Client: A methionine sits beside a tyrosine in the site I want to cover, on an AMP-binding enzyme C-terminal domain-containing protein from Ralstonia solanacearum.

The target is: MQAVLEQHPEVAQATVIAREDQPGNRQLVGYVVAAEHTQPEPAALRRYLAEHLPDYMVPAAVVMLDALPLTPNGKIDRKALCLLYTSPSPRD

My starting minibinder, of 63 residues, is: PSRMAFERFMDLLLRLQKTDDDAEERRIKRGFRRVRAEFEAMGMPAAAAFVASNVRVLFGDPD

Folding the sequences together gives this model.
Amino acid sequence: MQAVLEQHPEVAQATVIAREDQPGNRQLVGYVVAAEHTQPEPAALRRYLAEHLPDYMVPAAVVMLDALPLTPNGKIDRKALCLLYTSPSPRD
Amino acid sequence: PSRMAFERFMDLLLRLQKTDDDAEERRIKRGFRRVRAEFEAMGMPAAAAFVASNVRVLFGDPD
Repeated sequence: MQAVLEQHPEVAQATVIAREDQPGNRQLVGYVVAAEHTQPEPAALRRYLAEHLPDYMVPAAVVMLDALPLTPNGKIDRKALCLLYTSPSPRD
Repeated sequence: PSRMAFERFMDLLLRLQKTDDDAEERRIKRGFRRVRAEFEAMGMPAAAAFVASNVRVLFGDPD
């Protein structure tokens, strides 16, 4: 079995990173580039993952991107990915 | 025990996010391979594939 998200017909590329924006609260965030002529919704992608993975492995959020950010060497720029997601405001 | 393997996966991802040291990255990559093997041993091939594909994307190549 290859990449679970990349097997989805509407997904061209995908990766995940982990964040701990609040102490003790670790989150998995997914980043997805949609396949041409598709507009998959983050909630639908999370449901797809839940069909294949245990609930705790499903990313808490899915961020849709036009392209995965790359370093000059052509590798995924993990720091750029981190900057492309902010958790909901802590107004509470 | 699969939750424990996932917690190790999360720890490795967090360590990777914080490092820019080549030796640490190599240690983290080996850790991901161990987590993949743990999921495979538990009969969870989808979880193992999820780990393996993220290693490939994040590190830019298979071994």

How do they meet?

Consultant: All structures and outcomes here are computed predictions, with no experiment to confirm them. That methionine, target M57, touches F6, F39, A47 and F50 from the binder's three helices. Helix 1 also runs past target Y56, R26, A18 and R78, while helix 3 covers target A3, T15 and V16.

Client: What does R3Q+L58I do as a first step?

Consultant: It ranks about the same, so the start remains the working design. Glutamine at binder position 3 rests against target Y56 as arginine does, suggesting that the charge is dispensable. In helix 3, leucine lies against target R78, whereas isoleucine only grazes it and its neighbours.

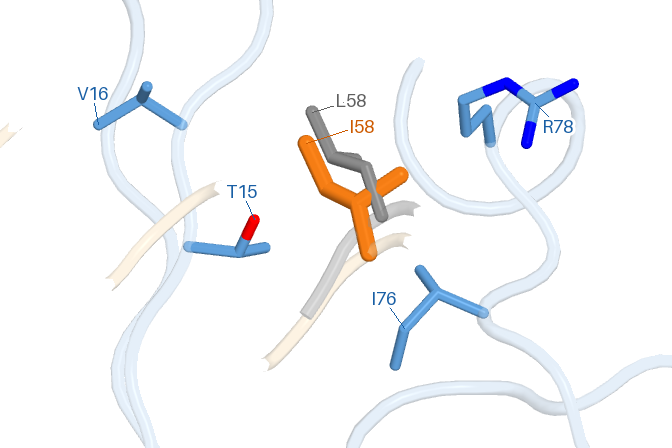
Binder L58I near target T15, V16, I76 and R78, with the old side chain gray, the new one orange and target residues blue. In every panel, a dashed line is a polar contact in that particular model; the description keeps to bonds found in a majority of the models.

Client: And L14W+A47M?

Consultant: That is a poorer predicted binder, and it is dropped. Binder L14 fits against target A18, R19, E20 and R26, and binder A47 against target M57. Both replacements are larger, so crowding is plausible, but the variant cannot be placed reliably enough to tell.

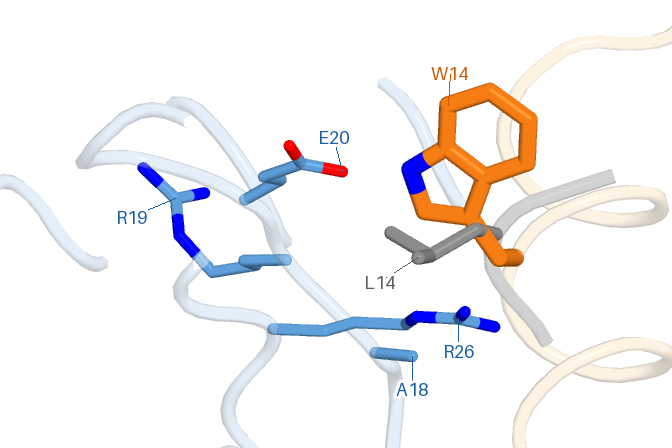
Binder L14W with target A18, R19, E20 and R26.

Client: How about Q17M+S53E?

Consultant: It ranks better and becomes the working design. In helix 1, methionine gives up glutamine's hydrogen bond to the target R78 backbone, but touches both R78 and target I17. In helix 3, serine only rests on target A3, while glutamate also reaches L5 and hydrogen-bonds to the V4 and L5 backbone. Backbone amides suit a carboxylate, which may outweigh the nearby negative charge of target E6 and binder L58's loosened contact with R78. Either substitution could supply the gain.

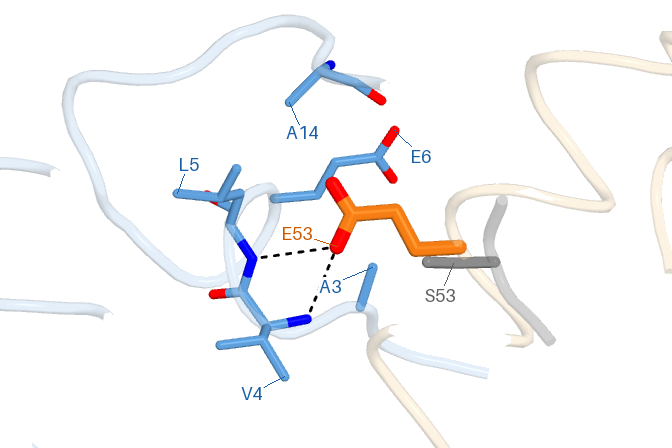
Binder S53E with target A3, V4, L5 and E6.

Client: What comes of M10E+L58M?

Consultant: The pair is predicted to be harmless, but is not adopted. Binder M10 spans target A18, R26, Q27 and L28; glutamate keeps only R26, and binder E7 loses its salt bridge there. Methionine at 58 settles more fully than leucine against target T15, I76 and R78, so a gain may offset a loss.

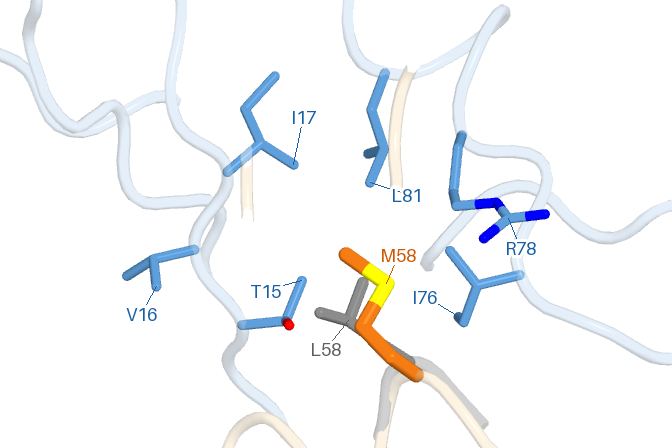
Binder L58M with target T15, I76 and R78.

Client: Suppose the step is A52S+E53R.

Consultant: It ranks worse and is set aside. Binder position 52 hardly engages the target either way. Arginine at 53 forms a salt bridge with target E6, but binder R56 loses its own, and the backbone hydrogen bonds to target V4 and L5 disappear. Those bonds may matter more than matching E6's charge.

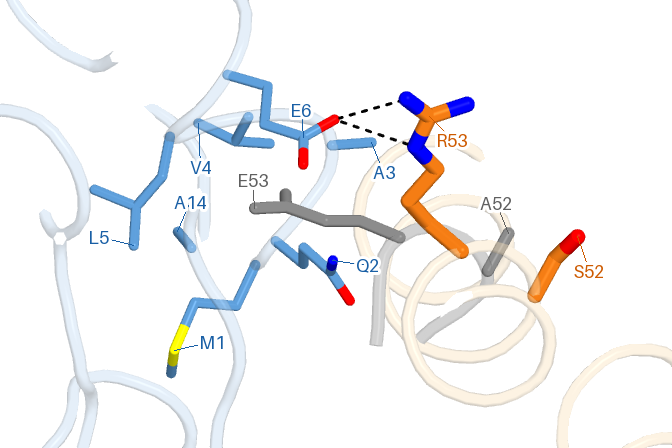
Binder A52S+E53R beside target M1 through E6.

Client: Where does L16F+M17I land?

Consultant: About level, so the working design stands. Phenylalanine at binder position 16 keeps leucine's contact and backbone hydrogen bond with target R78. Isoleucine next door retains methionine's partners, target I17 and R78, and adds C82. This end of helix 1 seems to accept different hydrophobic shapes.

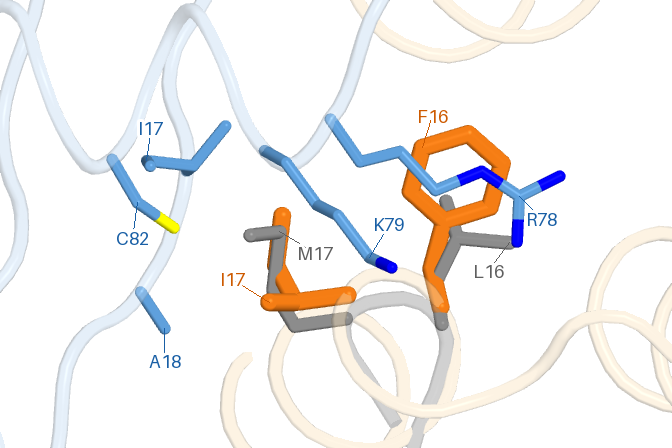
Binder L16F+M17I with target I17, R78 and C82.

Client: What about F6A+A46P?

Consultant: The ranking hardly moves, and neither is kept. Alanine at binder position 6 loses target L28 but still meets Y56 and M57. Binder F9 comes into contact with M57 as binder F50 leaves it, perhaps compensating. Proline at 46, in helix 3, touches target H52 just as alanine does.

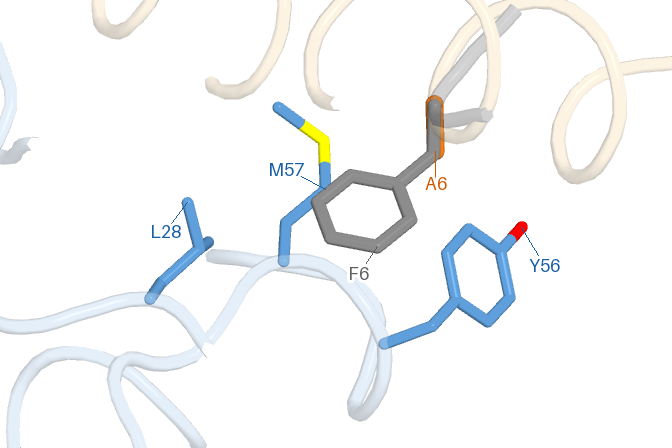
Binder F6A with target L28, Y56 and M57.

Client: And A47H+D63F?

Consultant: That is predicted to be harmful and is discarded. Histidine at 47 adds target P54 to alanine's M57 contact, but binder F39, M44 and A46 lose their respective contacts with target M57, P54 and H52. The ring may wedge its neighbours away. At the binder's tail, aspartate skims target M1 and phenylalanine finds no lasting partner.

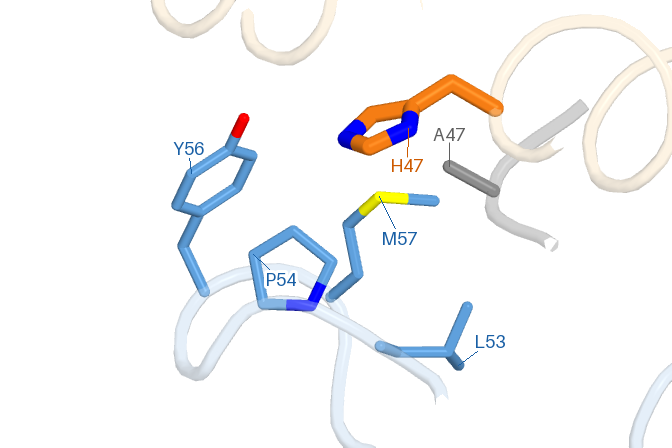
Binder A47H with target L53, P54, Y56 and M57.

Client: How does F6I+A52V fare?

Consultant: It ranks much like the working design, which stays. Isoleucine at 6 trades target L28 for P54 while keeping Y56 and M57, and valine at 52 leans more firmly on target M1. Binder F9 again reaches M57, while binder S2 and E7 lose polar contacts. Position 6 apparently needs no aromatic ring.

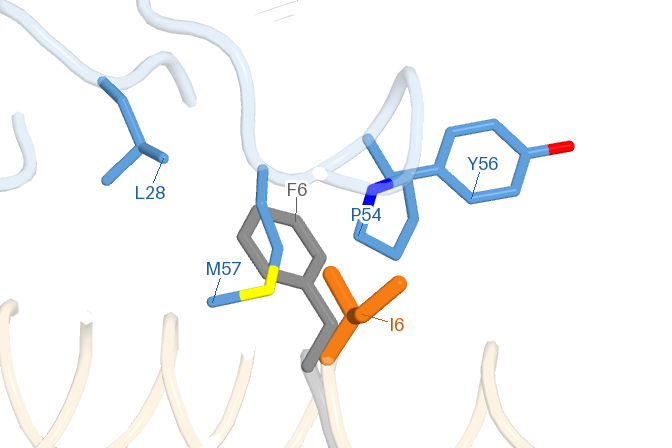
Binder F6I with target L28, P54, Y56 and M57.

Client: What happens with P1S+L16Y?

Consultant: It gives a better predicted binder, and both substitutions carry forward. Binder position 1 has no stable target contact before or after. Tyrosine at 16 holds target R78 much as leucine does, and binder L58 gains contact with target T15. Aromatic rings can pair well with arginine, but the variant with phenylalanine here shows no gain, so the contacts leave the cause unclear.

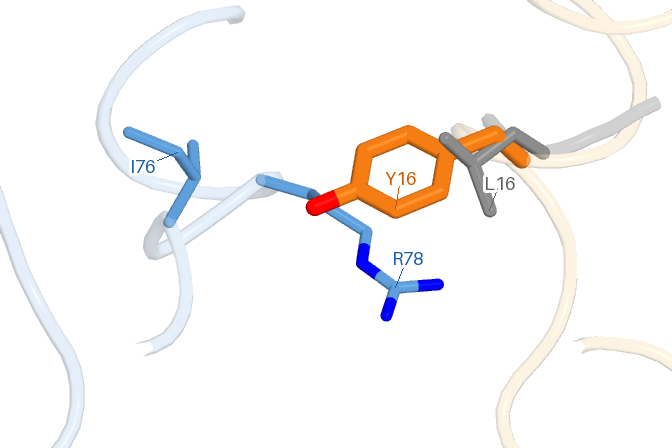
Binder L16Y with target I76 and R78.

Client: And S2G+M44Q?

Consultant: This step is predicted to be helpful and becomes the working design. Glycine at 2 still hydrogen-bonds to target Y56, through its backbone. In the loop before helix 3, glutamine only brushes target P54, where methionine sits snugly. Binder F50 gains target L5, so a small resettling of helix 3 may contribute.

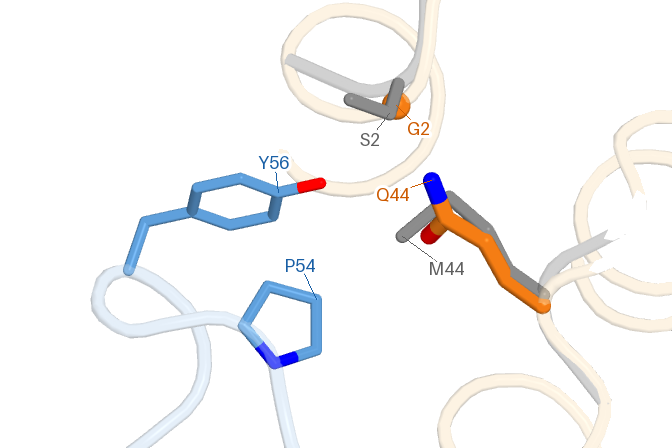
Binder S2G+M44Q with target P54 and Y56.

Client: What does M10R+Q44Y bring?

Consultant: No real change in rank, so it is left behind. Arginine at 10 abandons most of methionine's contacts and puts a positive charge beside target R26, while tyrosine at 44 loses even glutamine's light touch. The contacts do not explain why this is tolerated.

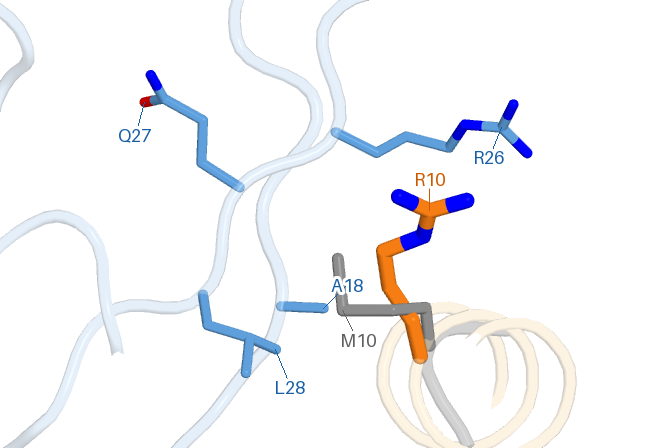
Binder M10R with target A18, R26, Q27 and L28.

Client: How about A41R+V51I?

Consultant: It ranks worse and is not retained. Binder position 41, in helix 2, stays off the target. In helix 3, isoleucine presses on target M57, which valine only grazes, and binder A49 loses target A3. The extra bulk may shift that helix.

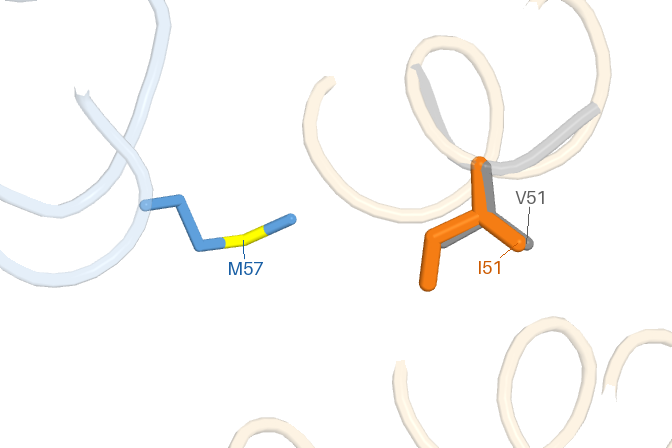
Binder V51I with target M57.

Client: And E7Q+Q44M?

Consultant: The result is a poorer predicted binder, so the working design holds. Glutamine at 7 turns a faint contact with target R26 into a hydrogen bond, and methionine at 44 regains target P54. However, binder A49 loses target A3 and binder F50 loses target L5. Engaging P54 from this loop may compete with seating helix 3, though neither substitution is isolated.

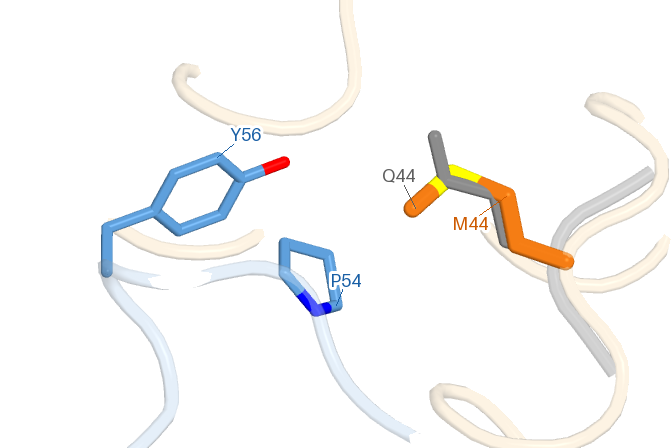
Binder Q44M with target P54 and Y56.

Client: What of V51I+G60N?

Consultant: It is predicted to be harmful and is dropped. Binder loop position 60 just skims target G74 with either residue. Isoleucine at 51 again meets target M57 while binder A49 loses target A3. The repeat with a different partner points toward V51I, without proving it responsible.

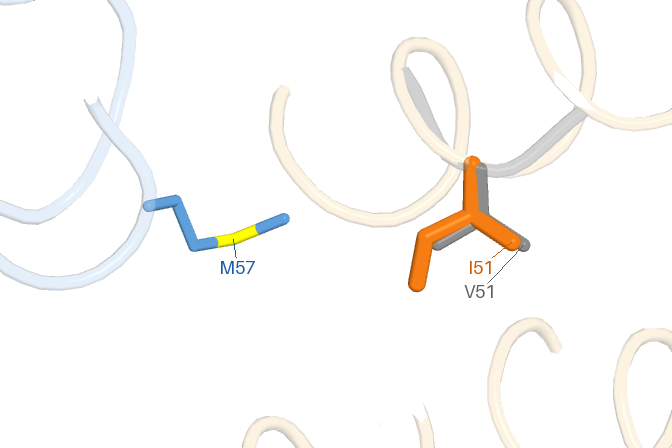
Binder V51I beside target M57.

Client: How does Y16P+V57I do?

Consultant: It ranks far worse and is rejected. Binder Y16 lies against target R78, and binder V57 against target T15 and I76, but the variant's placement is too uncertain to assign new contacts. Proline may distort helix 1 where its backbone bonds to R78; the larger isoleucine could also crowd its site.

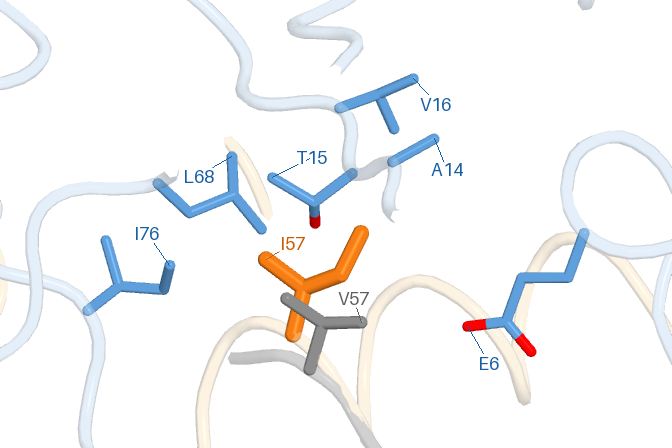
Binder V57I, laid onto the earlier design's pose, with target T15, V16 and I76.

Client: Which design comes out best overall?

Consultant: The one carrying P1S+S2G+L16Y+Q17M+M44Q+S53E. It ranks far better than the start, and its interface is predicted with confidence.

Its sequence is: SGRMAFERFMDLLLRYMKTDDDAEERRIKRGFRRVRAEFEAMGQPAAAAFVAENVRVLFGDPD

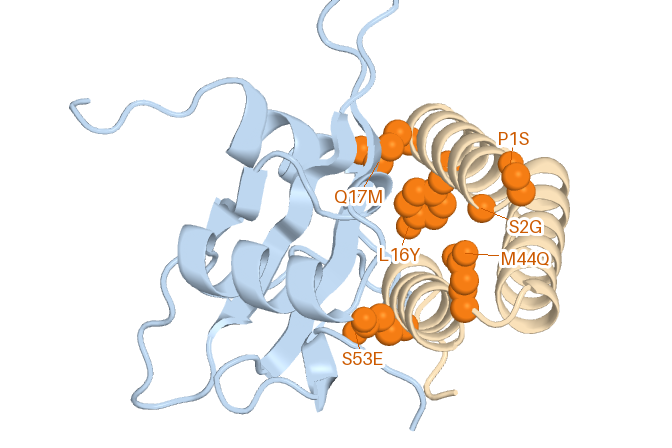
The whole final complex, with the target pale blue, the binder pale orange and side chains that differ from the start as orange spheres.

Client: So what does this target want from a binder?

Consultant: The predictions favor hydrophobic cover on target M57, from binder F6, F39, A47 and F50, and on target I17 and A18, from binder L13, L14 and M17. They favor glutamate at binder 53, facing the backbone of target V4 through E6, and tyrosine at 16 against target R78. Binder N54 hydrogen-bonds to target T15 and V16, while binder D11, E25 and R56 form salt bridges with target R26, K75/R78 and E6 respectively, though these positions are never varied.

Binder positions 6, 10 and 58 appear tolerant, and a lightly engaged polar residue seems to suit 44. Because the substitutions come in pairs, the cautions are inferences too: avoid extra bulk at 47 and 51 near target M57, arginine at 53, proline at 16 and possibly tryptophan at 14.